User: My target is a thioredoxin family protein from Paracoccaceae: MTWHSYAEGLERAQVEGKPIYMLVHATWCPTCRAFRSVFFERRVEALSQKLIFVLVDRDQEPEISQAYAPDGDYVPRSMILSPEGVLQGALNSERSDYRYFLPVENPGPLIGLLQRALEIRI

My starting nanobody, numbered sequentially, is: QLQLVESGGGLVQAGGSLRLSCTASGSTYAMGWFRQGPGKEREFVAVISRSGDETYYVDSVKGRFTISRDNAKNTLYLQMNSLKSEDTAVYYCAASLHREIFLFYWGKGTRVTVSS

Predicted structure:
């Protein structure tokens, strides 16, 4: 699958009219590194073709990370944006805290999030 | 609320060594060290898991710095060997209060100056 920078992903999402899946991470973060394996799941790969996947490094792009931190600037965060870059806050993990954190060992929550994003047609 | 107190900073000659310590007021999950050099942004140095079994270092310090922790004392360490002038910085202790979600709490820092 293809990962875009924030700027590239926004441009492509607007041109293609596709929602954005944005992952905010840090290279030193063990949880973030473990989460990578979820993206090799075949169903995630298939869904990724219908969204624009954006990767944001919290340390390299702190202003972008902070702009999308409604419940804290923690990592990892999995967020759905409209093609215009607006955070779709109702599309989350449904945790009471750290609502944009998804389990790292199970692709199911990510698959569910991506499917909901496509069903709502944001 | 979590308190983190660093110590062990100081002035040292290039090629020398220092050991930094950080005492936490309570139990923590992952802990780490960050640093901010003169006129630079804060950068990652090293992180260690709660158990101590997993460590990760920025490339510029690999082989020279060793992160460790003593959970009985709630204390984090950074052994800094073969110090270089570019290691001059304020070193910040960081700790997470969650097993998997990384939002670090920060200490006030300890200054390390490496002279030629």
């Amino acid at each position: 699958m293809t990962w875009h920078s924030y700027a590239e992903g926004l441009e492509r999402a607007q041109v293609e009219g596709k929602p954005i899946y944005m992952l905010v991470h840090a290279t030193w973060c063990p949880t973030c590194r473990a989460f990578r394996s979820v993206f090799f799941e075949r169903r995630v790969e298939a869904l990724s073709q219908k969204l624009i996947f954006v990767l944001v490094d919290r340390d390299q792009e702190p202003e972008i990370s902070q702009a999308y931190a409604p419940d804290g600037d923690y990592v990892p965060r999995s967020m759905i944006l409209s093609p215009e870059g607006v955070l779709q806050g109702a599309l989350n993990s449904e945790r009471s805290d750290y609502r944009y954190f998804l389990p790292v060992e199970n692709p199911g929550p990510l698959i569910g999030l991506l499917q909901r994003a496509l069903e709502i047609r944001i | 609320q979590l308190q983190l107190v660093e110590s062990g900073g100081g002035l040292v000659q290039a090629g020398g060594s220092l050991r930094l310590s950080c005492t936490a007021s309570g139990s923590t999950y992952a802990m780490g060290w960050f640093r901010q050099g003169p006129g630079k942004e804060r950068e990652f140095v090293a992180v260690i898991s709660r158990s101590g079994d997993e460590t990760y270092y920025v490339d510029s310090v690999k082989g020279r710095f060793t992160i460790s922790r003593d959970n009985a004392k709630n204390t984090l360490y950074l052994q800094m060997n073969s110090l270089k002038s570019e290691d001059t910085a304020v070193y910040y202790c960081a700790a997470s209060l969650h097993r998997e979600i990384f939002l670090f709490y920060w200490g006030k820092g300890t200054r390390v100056t490496v002279s030629s």

Model: Every structure and binding outcome here is predicted rather than measured.

User: Binder Phe102 lies against target Trp28, Cys29, Pro30 and Thr31, with a backbone hydrogen bond to Val75. After changing phenylalanine 102 to glutamate, how well does it bind?

Model: Less well, by prediction. Glutamate keeps the backbone bond, touches target Trp28, Cys29 and Val75, and hydrogen-bonds to Thr31, but loses Pro30. This largely nonpolar patch probably disfavors a charge.

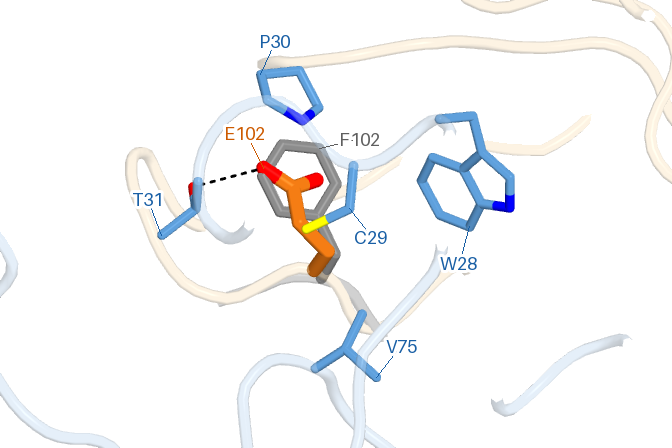
Phenylalanine 102 (gray) to glutamate (orange), with target Trp28, Thr31 and Val75 (blue). These views use one predicted model apiece and draw its polar contacts as dashes; the text goes by what most predictions agree on, which may be fewer bonds.

User: Binder Tyr56 touches target Trp28 and Arg33. Does tyrosine 56 to arginine weaken binding, as my colleague thinks?

Model: Yes, the predictions agree. Arginine keeps both contacts and hydrogen-bonds to the target's Thr27 backbone, but repulsion from Arg33 may outweigh that.

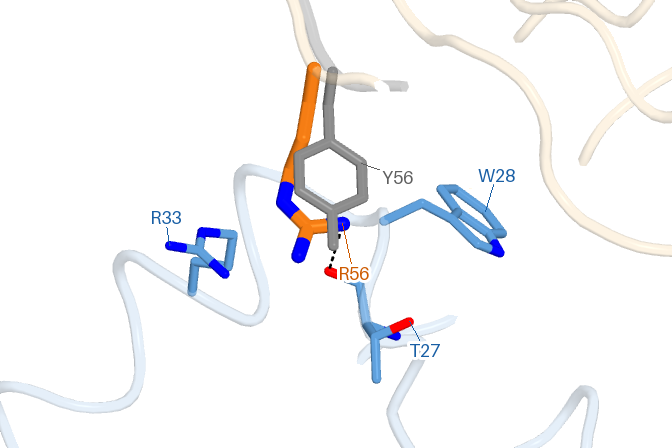
Tyrosine 56 to arginine, with target Thr27, Trp28 and Arg33.

User: Is the binder improved by phenylalanine 102 to glycine, removing the ring beside target Trp28 through Thr31?

Model: It appears not; predicted binding worsens. Only the backbone bond to target Val75 survives, suggesting that side-chain packing matters here.

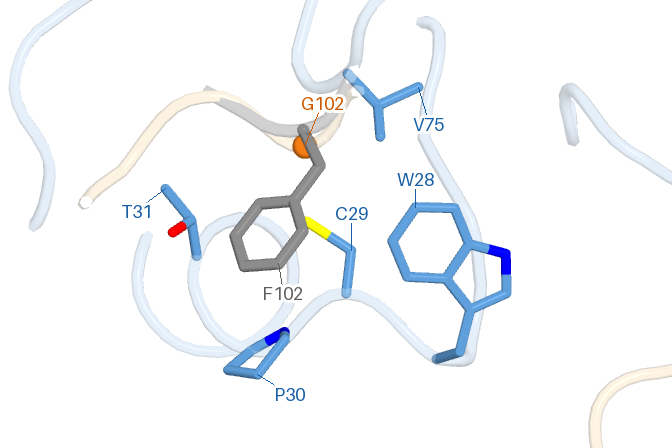
Phenylalanine 102 to glycine, with target Trp28 through Thr31 and Val75.

User: Would you expect phenylalanine 102 to leucine, against that same stretch, to loosen the hold?

Model: Yes, the modelled hold loosens. Leucine keeps the backbone bond but rests only against target Cys29, probably covering too little. Elsewhere, binder His98 and Leu103 engage target Tyr98, while binder Glu41 nears the like-charged target Glu63.

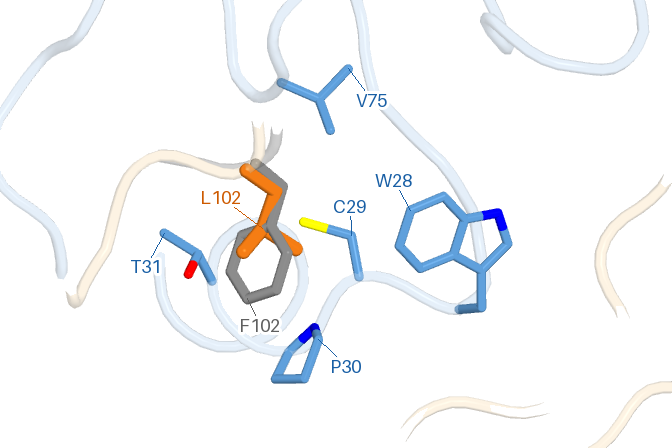
Phenylalanine 102 to leucine, with target Trp28 through Thr31 and Val75.

User: Binder Ile101 sits among target Tyr74, Tyr98 and Phe101. Does isoleucine 101 to leucine improve binding?

Model: No, predicted binding is far worse. No reliable bound arrangement emerges, so contacts cannot explain it. Perhaps this aromatic cluster prefers a side chain that branches next to the backbone.

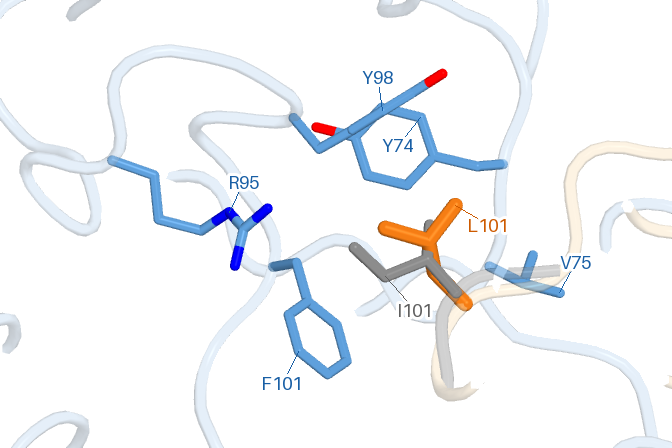
Isoleucine 101 to leucine, with target Tyr74, Tyr98 and Phe101.

User: Binder His98 grazes target Arg95 and Tyr98, while binder Phe102 covers target Trp28 through Thr31. After histidine 98 to serine plus phenylalanine 102 to isoleucine, how is binding?

Model: It is predicted to weaken. Serine makes no lasting contact; isoleucine touches target Trp28 and Val75 and keeps the backbone bond. Either replacement could be responsible.

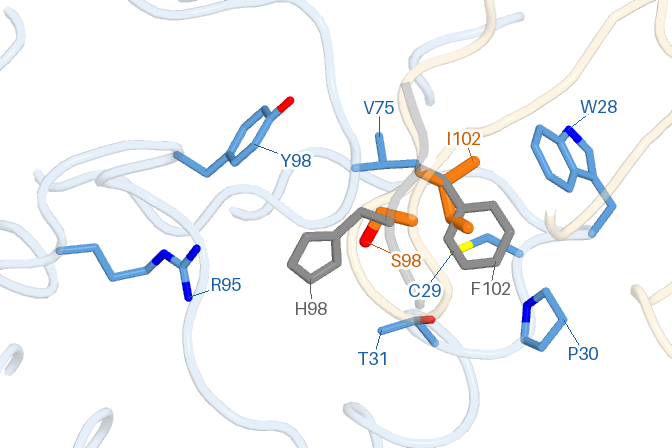
Histidine 98 to serine and phenylalanine 102 to isoleucine, with target Trp28, Val75 and Tyr98.

User: My colleague thinks histidine 98 to aspartate, beside target Arg95 and Tyr98, binds more poorly than the current lead. Is that true?

Model: Yes, according to the predictions. Aspartate finds no stable partner, so histidine's light contacts may be useful. The starting design remains the current lead.

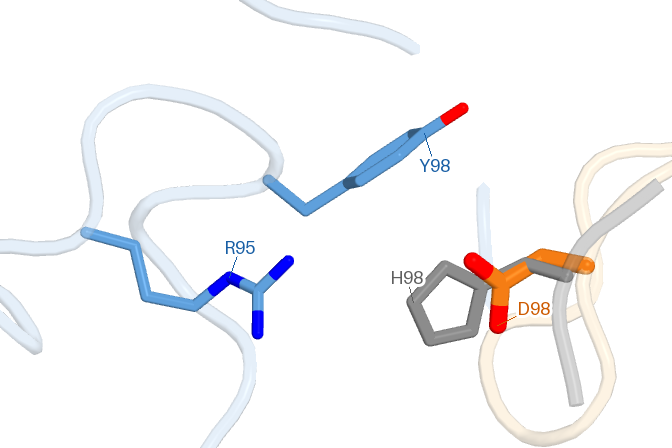
Histidine 98 to aspartate, with target Arg95 and Tyr98.

User: Binder Phe102 and Phe104 both touch target Trp28. Is the design improved by phenylalanine 102 to isoleucine plus phenylalanine 104 to leucine?

Model: It appears so: predicted binding improves, making this the current lead. Ile102 touches target Trp28, Cys29 and Val75, keeping the backbone bond, and Leu104 also meets Trp28. The smaller pair may fit better around it, though this step cannot separate their effects.

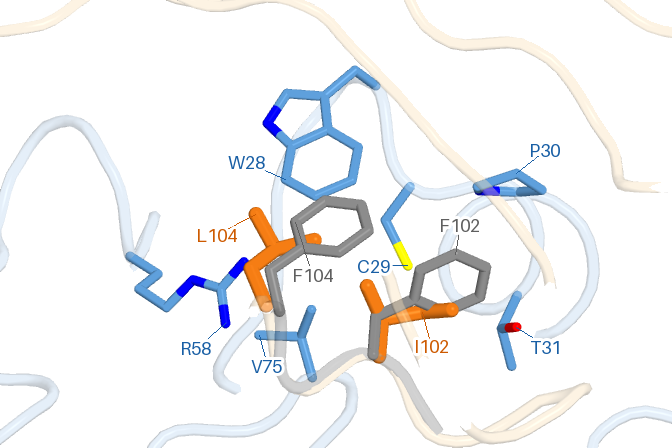
Phenylalanine 102 to isoleucine and phenylalanine 104 to leucine, with target Trp28, Cys29 and Val75.

User: Binder Leu103 now touches target Tyr74. Would leucine 103 to asparagine loosen the hold?

Model: No, the computed hold is about the same, and leucine stays. Asparagine touches target Tyr74 and Tyr98, suggesting that a neutral polar group can serve here.

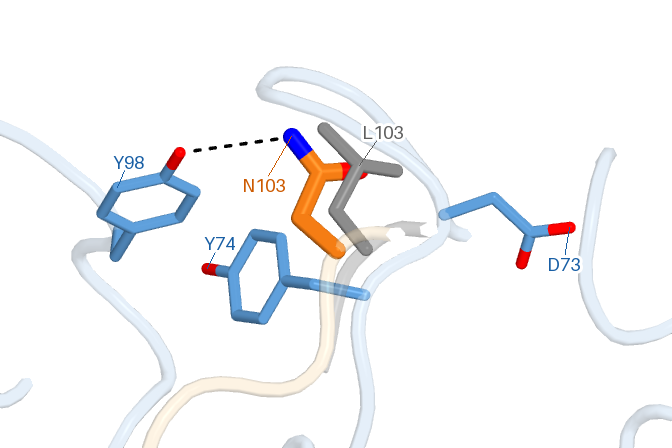
Leucine 103 to asparagine, with target Asp73, Tyr74 and Tyr98.

User: Binder Ala30 has no consistent target contact. Does alanine 30 to leucine improve binding?

Model: Yes, the predicted gain is large, and this becomes the current lead. Leucine reaches target Trp28 and Pro30, probably burying nonpolar surface that alanine is too short to cover.

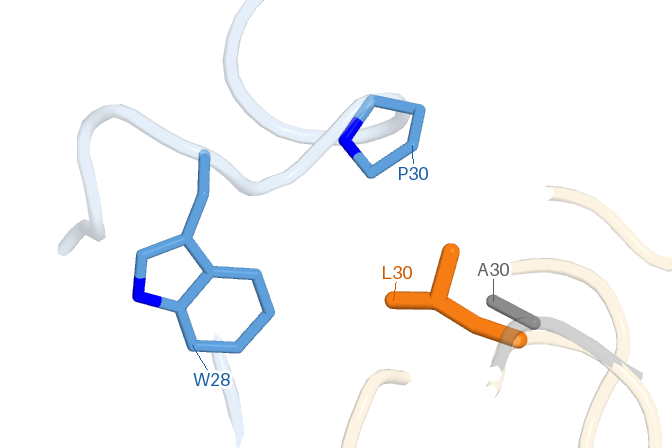
Alanine 30 to leucine, with target Trp28 and Pro30.

User: After isoleucine 101 to methionine, where the binder meets target Tyr74, Tyr98 and Phe101, how well does it bind?

Model: Less well than the current lead, by prediction. Methionine keeps target Tyr98 and Phe101 but loses Tyr74. That loss apparently outweighs new packing and a hydrogen bond between binder His98 and target Tyr98.

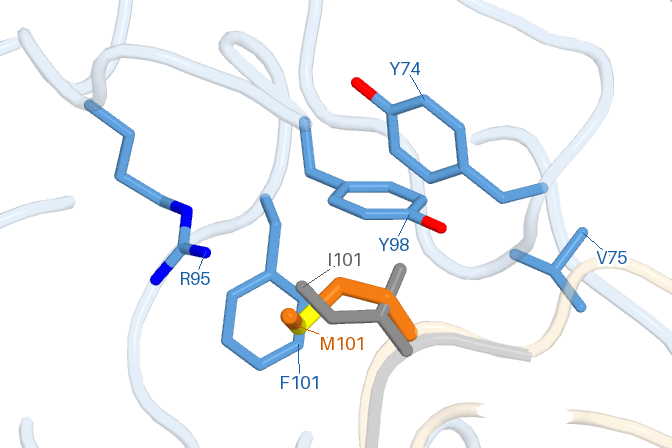
Isoleucine 101 to methionine, with target Tyr74, Tyr98 and Phe101.

User: Binder Ile102 touches target Trp28, Cys29 and Val75. My colleague expects isoleucine 102 to phenylalanine to weaken binding. Do you?

Model: No, predicted binding is comparable, and isoleucine stays. The ring trades packing against target Val75 for Pro30, keeping the backbone bond, while binder Leu103 gains target Gly72. This suggests that Leu104 drives the earlier paired gain.

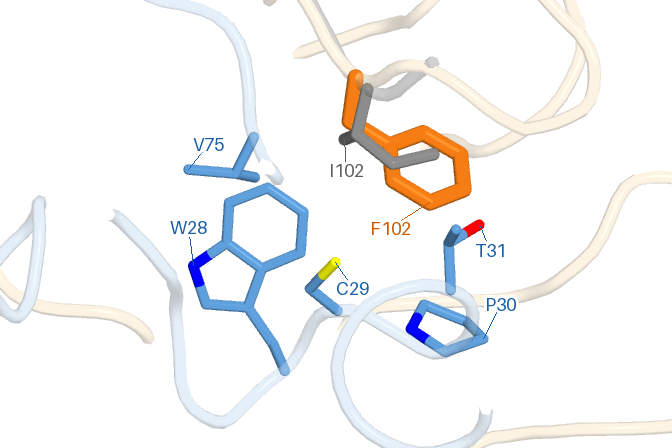
Isoleucine 102 to phenylalanine, with target Trp28, Pro30 and Val75.

User: Binder Leu30 touches target Trp28 and Pro30; binder Leu103 touches target Asp73 and Tyr74. Is the design improved by leucine 30 to tyrosine plus leucine 103 to aspartate?

Model: It appears not; predicted binding worsens sharply. Tyr30 retains only target Pro30. Asp103 touches target Tyr74 and hydrogen-bonds to Tyr98, and binder Tyr56 regains target Arg33. Lost Trp28 packing or negative charge near target Asp73 could be responsible.

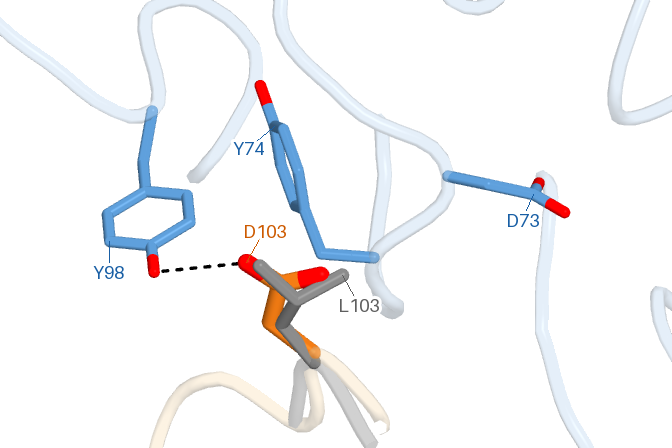
Leucine 103 to aspartate, with target Asp73, Tyr74 and Tyr98.

User: In the current lead, Tyr56 rests against target Trp28. Would tyrosine 56 to leucine loosen the hold?

Model: No, the expected hold is similar, and tyrosine stays. Leucine also reaches Trp28, so a ring seems unnecessary.

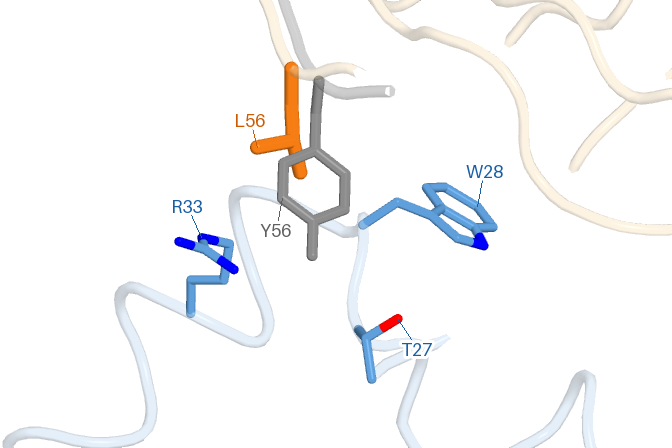
Tyrosine 56 to leucine, with target Thr27, Trp28 and Arg33.

User: Binder Ile101 meets the target's aromatic cluster, and Ile102 meets target Trp28, Cys29 and Val75. Does isoleucine 101 to tyrosine plus isoleucine 102 to tryptophan improve binding?

Model: No, computed binding is much worse. Tyr101 loses target Tyr74. Trp102 spans target Trp28 through Thr31, hydrogen-bonding to Thr31 and keeping the backbone bond, while binder Tyr56 gains target Thr27. Losing Tyr74 echoes the methionine result, but neither replacement is isolated.

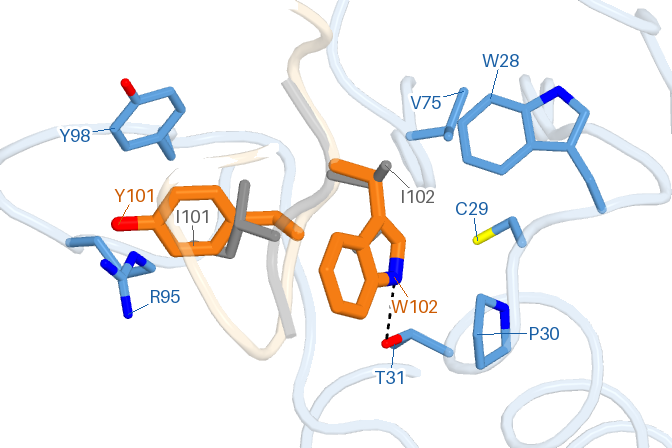
Isoleucine 101 to tyrosine and isoleucine 102 to tryptophan, with target Trp28, Thr31 and Tyr98.

User: Does isoleucine 102 to tyrosine, beside target Trp28, Cys29 and Val75, weaken binding as my colleague suspects?

Model: No, modelled binding is comparable, and isoleucine stays. Tyrosine covers target Trp28 through Thr31 with the backbone bond intact, and binder Leu103 adds target Gly72 and Tyr98. Isoleucine apparently supplies enough packing already.

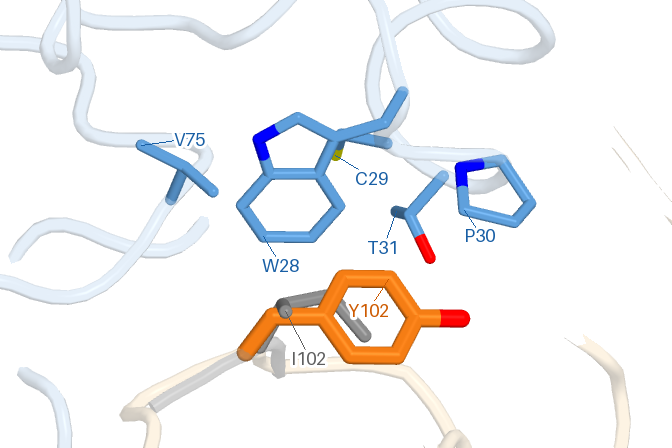
Isoleucine 102 to tyrosine, with target Trp28 through Thr31 and Val75.

User: After isoleucine 101 to valine, amid target Tyr74, Tyr98 and Phe101, how well does it bind?

Model: About as well, by prediction, so isoleucine stays. Valine keeps all three contacts, plausibly because it shares isoleucine's branching at the beta carbon.

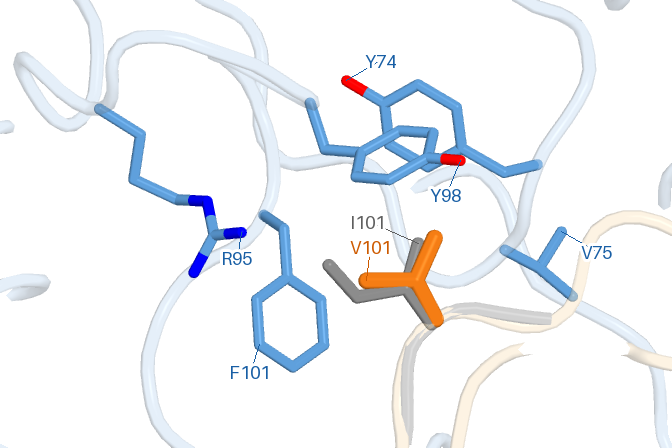
Isoleucine 101 to valine, with target Tyr74, Tyr98 and Phe101.

User: Which design is best overall?

Model: The one carrying Leu30, Ile102 and Leu104, which has a confidently modelled interface and is predicted to bind far better than the start: QLQLVESGGGLVQAGGSLRLSCTASGSTYLMGWFRQGPGKEREFVAVISRSGDETYYVDSVKGRFTISRDNAKNTLYLQMNSLKSEDTAVYYCAASLHREIILLYWGKGTRVTVSS

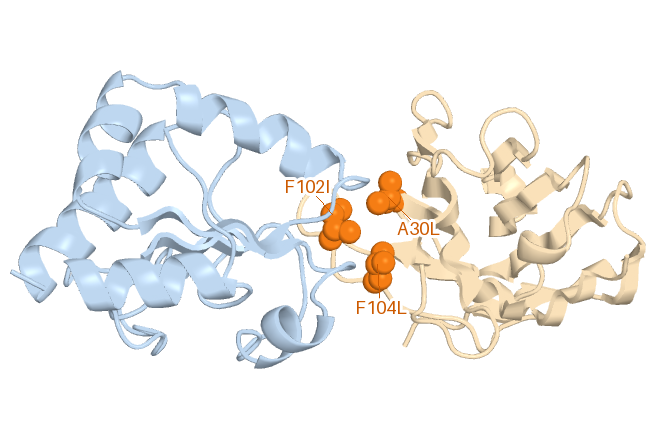
The final complex, target pale blue and binder pale orange, with changed side chains as orange spheres.

User: What does this target want from a binder?

Model: The predictions favor nonpolar packing around target Trp28, supplied by binder Leu30, Phe34, Phe44, Val47, Tyr56, Ile102 and Leu104, with Leu30 also covering target Pro30. Hydrogen bonds involving backbone link binder Glu100 to target Thr31, and binder Ile102 to target Val75.

Binder position 101 appears especially selective, favoring isoleucine or valine against target Tyr74, Tyr98 and Phe101. Position 102 accepts isoleucine, phenylalanine or tyrosine; 56 accepts tyrosine or leucine; and 103 accepts leucine or asparagine.

On the binder, the predictions disfavor leucine or methionine at 101, glycine, leucine or glutamate at 102, arginine at 56 and aspartate at 98. They also argue against pairing Tyr30 with Asp103, or Tyr101 with Trp102.